The target is the FMN-dependent NADH-azoreductase of Amycolatopsis sp.

Target sequence: MMHLLHIDSSIQGNRSVTRKLTARAADVWRTAHPRGTFTYRDLGTNPVPHLDAITGPARLLPAEQHDSAQAASWALSEELVNEIKAADTVLLGLPLYNFGPPSSVKAWVDHLIASGLSV

Starting minibinder: GEEAEEARRLFEEALEELKAPPRGRQLAVIVTDRDLVVIDDRGRERAVGADEAERRYLRRIARLLRRLMR

The two are predicted to dock like this:
């Protein structure tokens, strides 16, 4: 079964160039894969929480030593990684503003690195 | 800025790849507001307009995605 992970990250709504382009690409994909499934994640409107001094080190601890904030943050990292692992195609909208990529993309990447590294 | 014809052509090529059957191939498509970067499961990169720092950043994301999708 084909699975698309479609991620947008623009902080602009329907004026976003990247949202328009990814929406068109996703429509093309769904038309070509009518039995396919998809996951949509909007980092622009629903940003992932940044790792901090408490939640960042969680990957260095066994899960049974996590406090509740660390456990929730770790579960989110696992969810984000599993979304990617389930996908045959990843479609990522990533605007490059004058100040670089959106901070929400940085937070999302940090979660993926924290979970994806083998310790 | 001005829509570069090369960027439009590359995007249309990416749309064609999105139609491809998933027989052992995985695809990551990264779309920016100035450029298009298409990364396939073999790490091939096609980009228009990105400066070198932006391309480094996009490559880092593409490598991470490819590793996780395996």
């Amino acid at each position: 079964m084909m699975h698309l992970l479609h991620i947008d990250s623009s902080i602009q709504g329907n004026r976003s160039v990247t949202r328009k382009l990814t929406a068109r690409a996703a429509d093309v994909w769904r038309t070509a894969h009518p039995r396919g499934t998809f996951t949509y994640r909007d980092l622009g409107t629903n940003p992932v929480p940044h790792l901090d001094a408490i939640t960042g080190p969680a990957r260095l601890l066994p899960a049974e030593q996590h406090d509740s904030a660390q456990a929730a943050s770790w579960a989110l990292s696992e969810e984000l990684v599993n979304e990617i692992k389930a996908a045959d195609t990843v479609l990522l909208g990533l605007p490059l503003y004058n100040f670089g990529p959106p901070s929400s993309v940085k937070a999302w990447v940090d979660h993926l690195i924290a979970s994806g590294l083998s310790v | 800025g001005e829509e570069a014809e090369e960027a439009r052509r590359l995007f249309e090529e990416a749309l064609e790849e999105l139609k491809a059957p998933p027989r052992g191939r995985q695809l990551a498509v990264i779309v920016t507001d100035r450029d298009l970067v298409v990364i396939d499961d073999r790490g091939r990169e096609r980009a228009v307009g990105a400066d070198e720092a932006e391309r480094r950043y996009l490559r880092r994301i593409a490598r991470l995605l490819r590793r996780l999708m395996r």

All structures and binding outcomes here come from computer prediction rather than measurement.

L18I/P21L likely makes a better binder than the starting design. In the binder's first helix, Ile18 keeps the old leucine's contact with target Trp29, trades Ala25 for Val28 and adds a backbone hydrogen bond to His33. In the following loop, Leu21 reaches target Met2, where proline had no lasting partner. Either may explain the gain, which comes despite lost contacts at target Pro95 and Leu96. This candidate becomes the template.

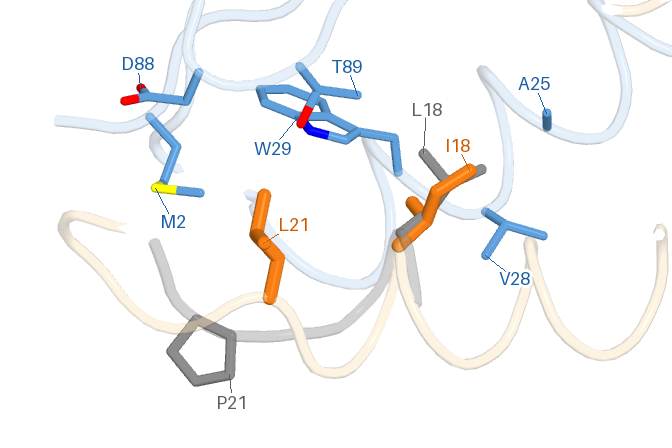
L18I/P21L near target Met2, Val28 and Trp29, with old side chains in gray, new ones in orange and target residues in blue. Here and below, any dashes link polar atoms that lie close in one sampled model; a bond that most other predictions lack is treated as absent in the text.

Bearing L15F/D33T, the binder is predicted to bind less strongly than the template. The pose shifts: Leu15 lay against Arg24, Ala25 and Val28 on a target helix, whereas Phe15 meets Pro101 and Lys106. Binder residue 33 also leaves target Val17. The aromatic ring may be too bulky for the leucine's seat.

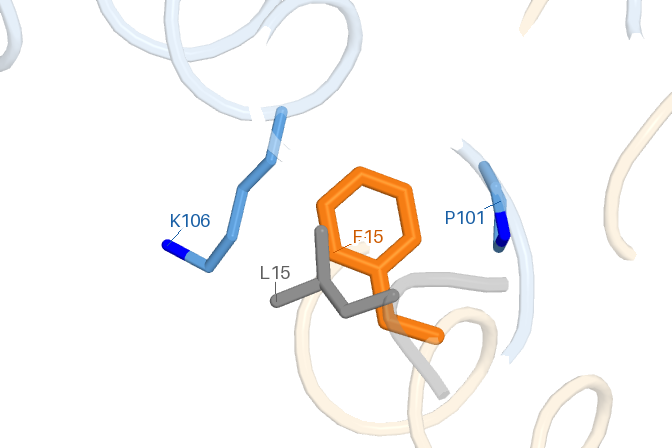
L15F with target Pro101 and Lys106, the old binder overlaid on the new pose.

With L15P/D35P, predicted binding worsens greatly. Pro15 loses the leucine's hold on target Arg24, Ala25 and Val28, and Pro35 gives up a faint contact with target Leu96. Proline lacks the amide hydrogen a helix relies on, so it may also distort the binder's first helix.

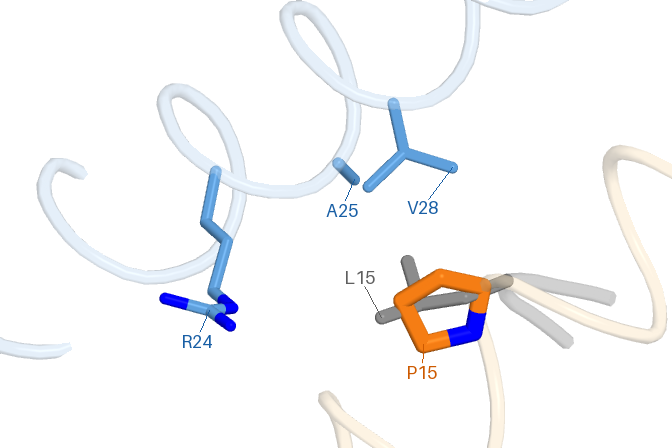
L15P beside target Arg24, Ala25 and Val28.

L27Y/V31F is likely a much poorer binder than the template. Both positions lie on the binder strand that pairs with a target strand, and their backbone hydrogen bonds survive. Phe31 even adds target Ala25 and Leu91, but binder Ile18 and Leu21 lose their links to His33 and Met2. Larger rings may push the neighboring structure out of place.

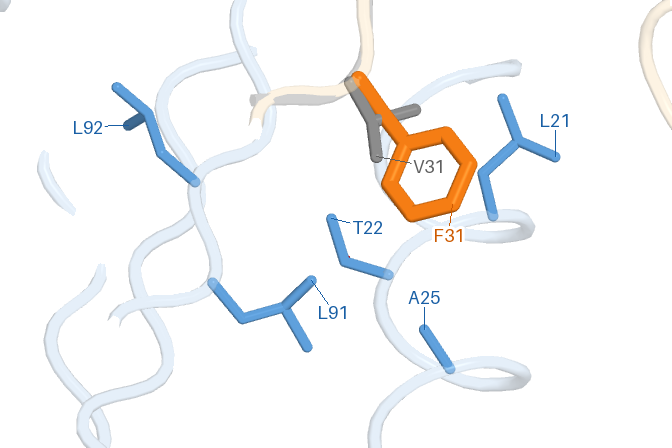
V31F among target Leu21, Thr22, Ala25, Leu91 and Leu92.

Carrying L27V/M69K, the binder is expected to bind far less strongly. Val27 keeps the backbone pairing with target Val90 but drops Asp88. In the binder's second helix, Lys69 exchanges methionine's nonpolar contact with Val90 for hydrogen bonds to the backbone of target Ile84 and Ala87. A charge may be a poor fit beside this greasy patch.

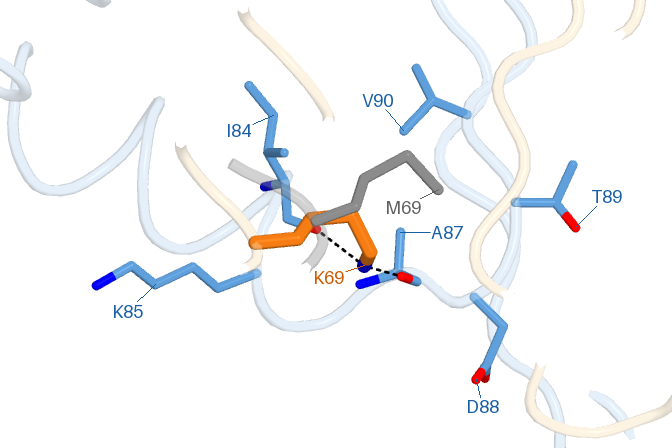
M69K near target Ile84, Ala87 and Val90.

For F11M/A28Y, modelled binding worsens. Met11, in the first helix, still touches target Leu21 but loses the phenylalanine's contact with Arg24. Tyr28 only grazes target Val90, as alanine did, while binder Leu27 comes unpaired from Asp88. The flexible methionine may cover the target helix less well than a ring.

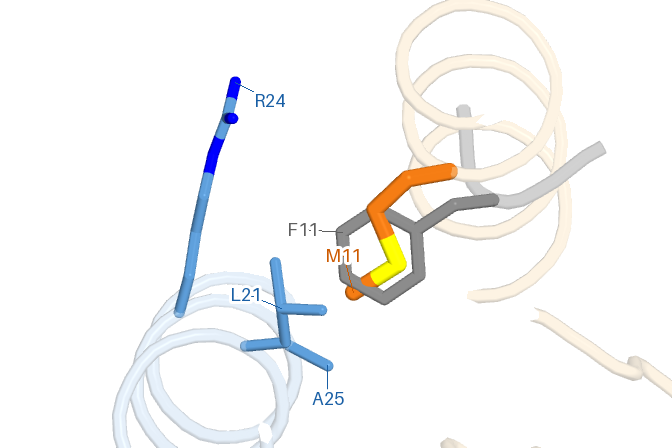
F11M opposite target Leu21, Arg24 and Ala25.

Q26H/M69N likely gives a poorer binder than the template. His26, in the binder's loop, settles against target Asp88, while Asn69 leaves Val90 and hydrogen-bonds to the backbone of Ala87. As with lysine, a polar bond at position 69 seems not to repay the lost hydrophobic contact.

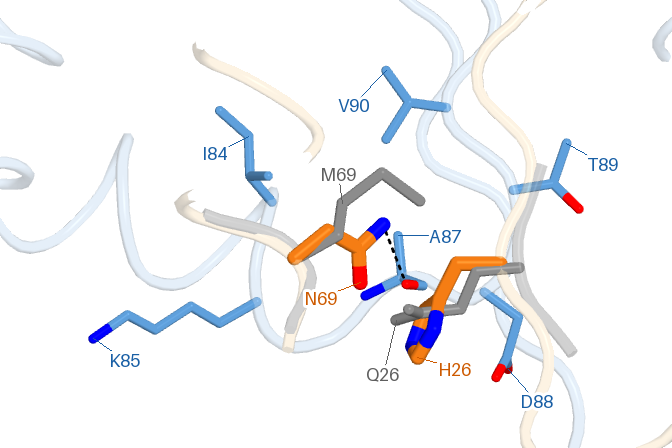
Q26H/M69N around target Ala87, Asp88 and Val90.

With R23E/A28V, the binder is predicted to bind more strongly. Arg23 only brushed the start of the target chain, whereas Glu23 hydrogen-bonds to the backbone of Met1 and rests against Met2. A carboxylate can accept a bond from a backbone amide, which arginine's side chain cannot. Val28 stays marginal to target Val90, though valine's preference for strands may help too. This candidate is the new template, with all its mutations carried forward.

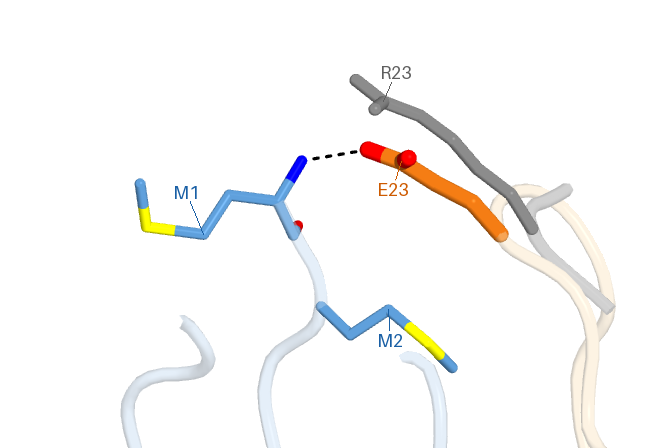
R23E next to target Met1 and Met2.

Q26P/I61L worsens predicted binding. Pro26 gains a backbone hydrogen bond to target Thr89, and Leu61, in the second helix, only skims Leu92 and Leu94, as isoleucine did. Meanwhile binder Leu15 loses Ala25, and Ile18 loses Trp29 and His33. A stiffer loop may be tugging the first helix away.

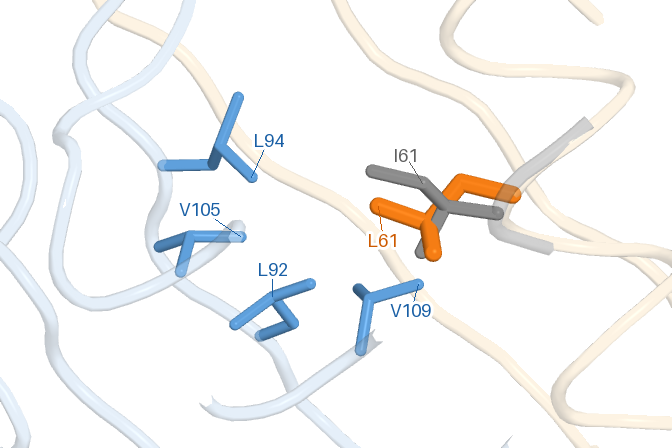
I61L facing target Leu92, Leu94, Val105 and Val109.

V29T/L58Y is likely far poorer at binding than the template. Thr29 keeps the strand pairing with target Val90 and Leu92 and still touches Leu91. Tyr58, in the second helix, extends from target Leu94 to Leu96, which binder Glu54 relinquishes, and Glu23 loses its bond to Met1. Threonine has valine's shape, but placing its hydroxyl among nonpolar side chains may be costly.

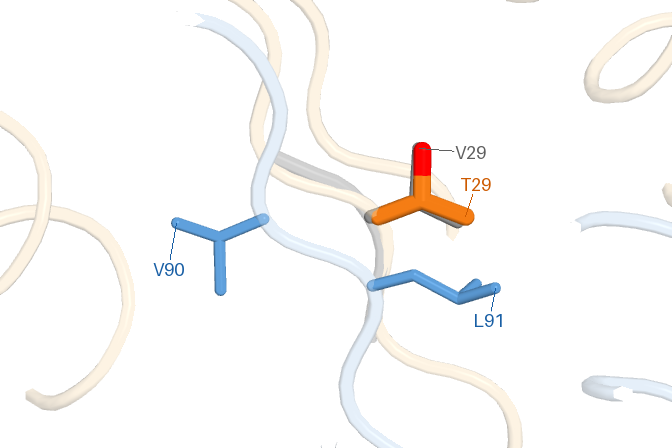
V29T against target Val90 and Leu91.

Bearing E54K/L64V, the binder is expected to bind less strongly. Lys54 touches target Leu96 just as glutamate did. Val64, however, scarcely reaches target Leu112, on which leucine rested, so the shorter side chain may leave a gap between the helices.

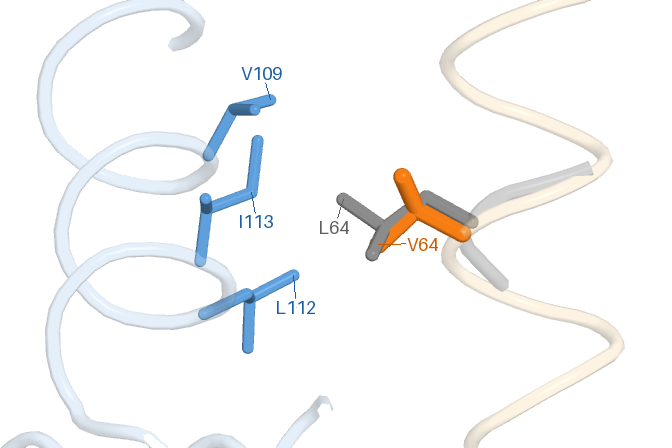
L64V near target Val109, Leu112 and Ile113.

For R25Y/T32Y, computed binding falls sharply. In the binder's loops, Tyr25 stays peripheral and Tyr32 keeps threonine's partners, target Leu94 and Leu96. Elsewhere, binder Ile18, Lys19 and Asp33 lose contact with His33, Ala32 and Val17 respectively, hinting that the added bulk unsettles the fit.

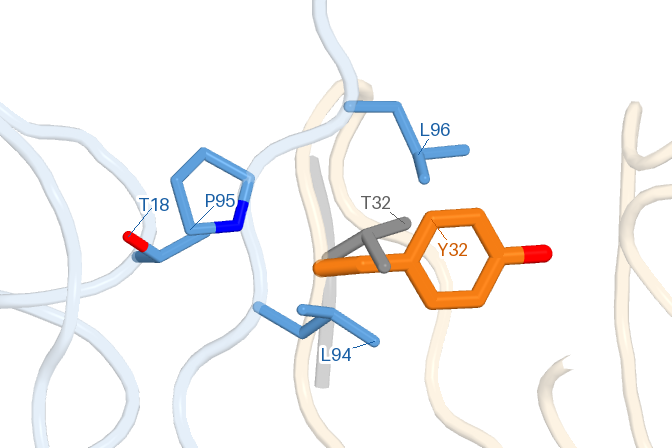
T32Y beside target Leu94, Pro95 and Leu96.

V29T/L58E likely makes a much poorer binder than the template. This time Thr29 loses its backbone hydrogen bonds to target Val90 and Leu92, and Glu58 abandons Leu94. Both mutations put polar groups on a hydrophobic surface, which plausibly loosens the strand pairing.

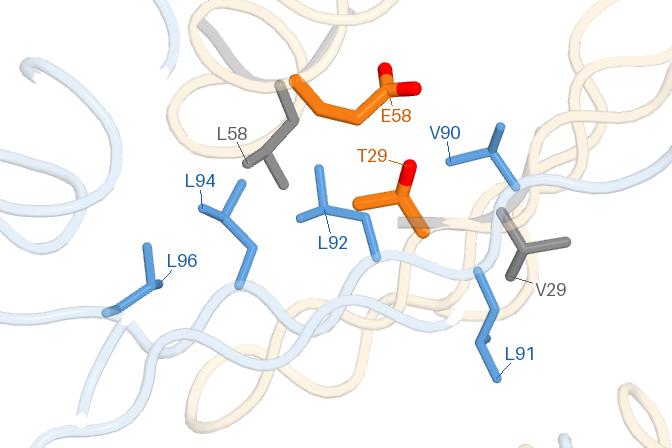
V29T/L58E along target Val90, Leu91, Leu92 and Leu94.

With D35N/L58Y, the binder is predicted to bind less strongly. Asn35, like aspartate, hardly meets target Leu96, and Tyr58 again spans Leu94 and Leu96. Contacts are gained, so they do not explain the decline. It is milder than with V29T/L58Y, which suggests that Thr29 added to that loss.

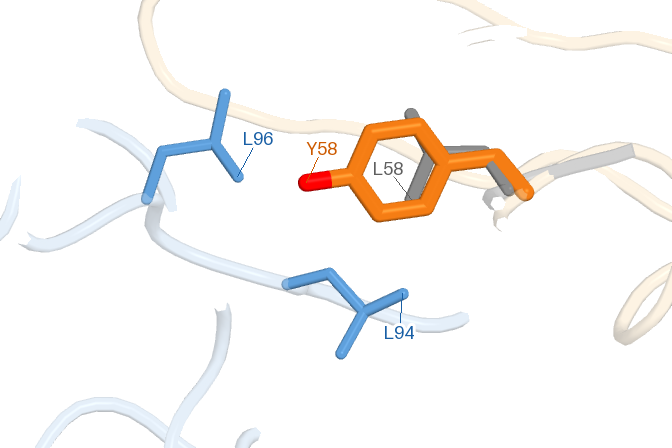
L58Y over target Leu94 and Leu96.

L21P/E23R greatly worsens modelled binding. It restores the starting residues at both loop positions, and the binder lets go of target Met1 and Met2. Since Ile18 and Val28 remain, the result points to Leu21 and Glu23 as an important pair, without separating their shares.

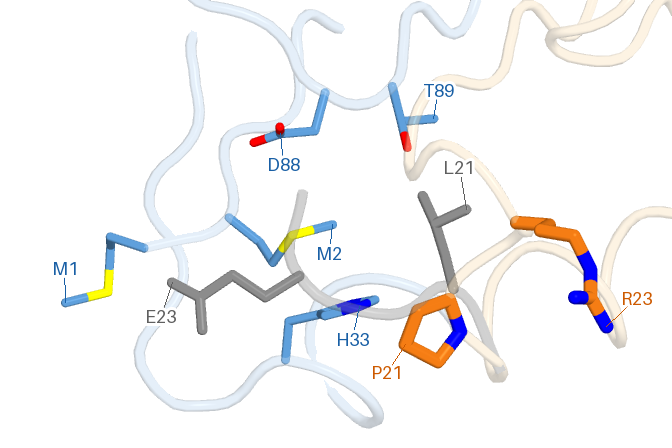
L21P/E23R near target Met1 and Met2.

R25Y/D33L is likely a far poorer binder than the template. Tyr25 remains on the fringe of target Asp88, while Leu33 meets Pro95 in place of aspartate's partner, Val17. These small contact changes do not account for so large a drop.

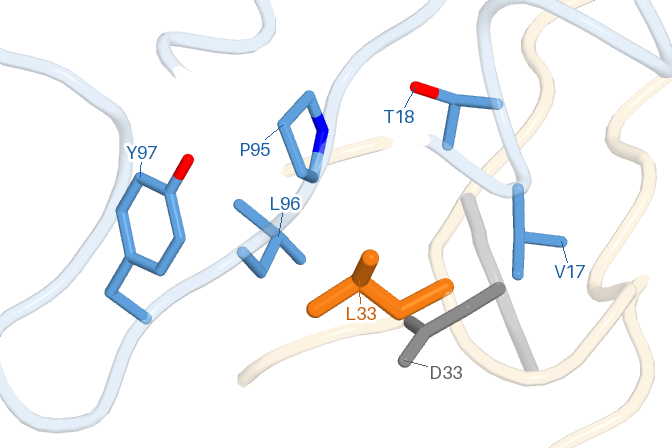
D33L among target Val17, Pro95 and Leu96.

Carrying F11V/V29I, the binder is expected to bind far less strongly. Ile29 preserves valine's strand contacts. Val11 keeps target Leu21 but loses Ala25, and binder Ile18 and Lys19 lose contacts farther along that target helix. As with methionine, replacing the ring at position 11 may weaken the first helix's footing.

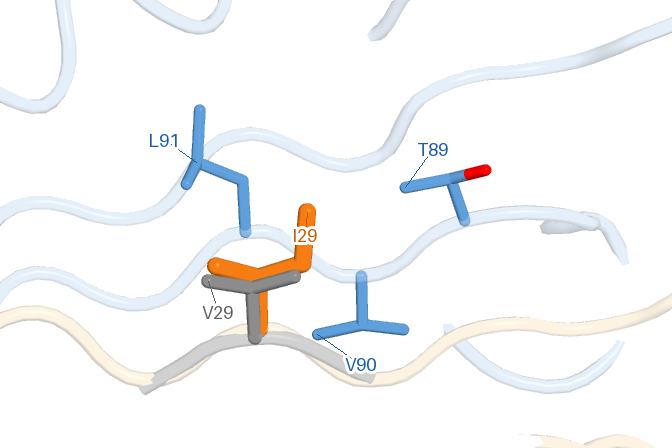
V29I alongside target Thr89, Val90 and Leu91.

The best design overall carries L18I/P21L/R23E/A28V. It is predicted to bind far better than the starting design, and its modelled interface is confident.

Final sequence: GEEAEEARRLFEEALEEIKALPEGRQLVVIVTDRDLVVIDDRGRERAVGADEAERRYLRRIARLLRRLMR

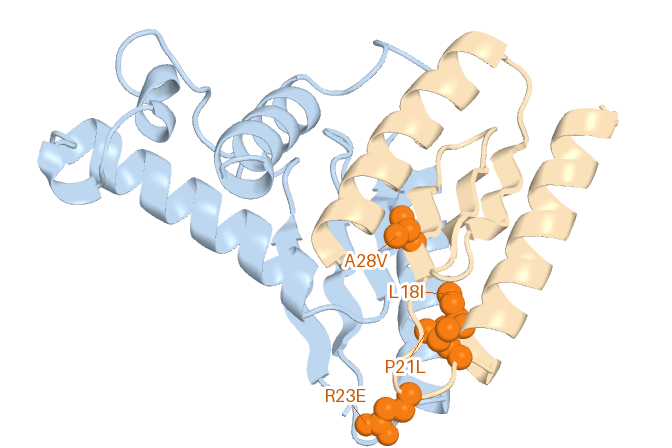
The whole final complex, with the target in pale blue, the binder in pale orange and side chains that differ from the start as orange spheres.

The predictions favor a binder strand whose residues 27, 29 and 31 pair backbones with the target from Asp88 to Leu94, with leucine at 27 and compact, nonpolar valines at 29 and 31. On one side, binder Phe11, Leu15 and Ile18 cover the target helix from Leu21 to Trp29. On the other, leucines at 58, 64, 65 and 68 and methionine at 69 cover a hydrophobic patch that includes target Ile84, Val90, Leu94 and Leu112. In the loop, the favored pair is a hydrophobic side chain at 21 against target Met2 and a hydrogen-bond acceptor at 23 for the backbone of Met1.

Mutations came in pairs, so individual effects remain inferences. Still, the predictions disfavor polar residues at binder positions 29, 58 and 69, smaller ones at 11 and 64, proline at 15, and new aromatic rings at 15 or along the strand and its adjoining loops.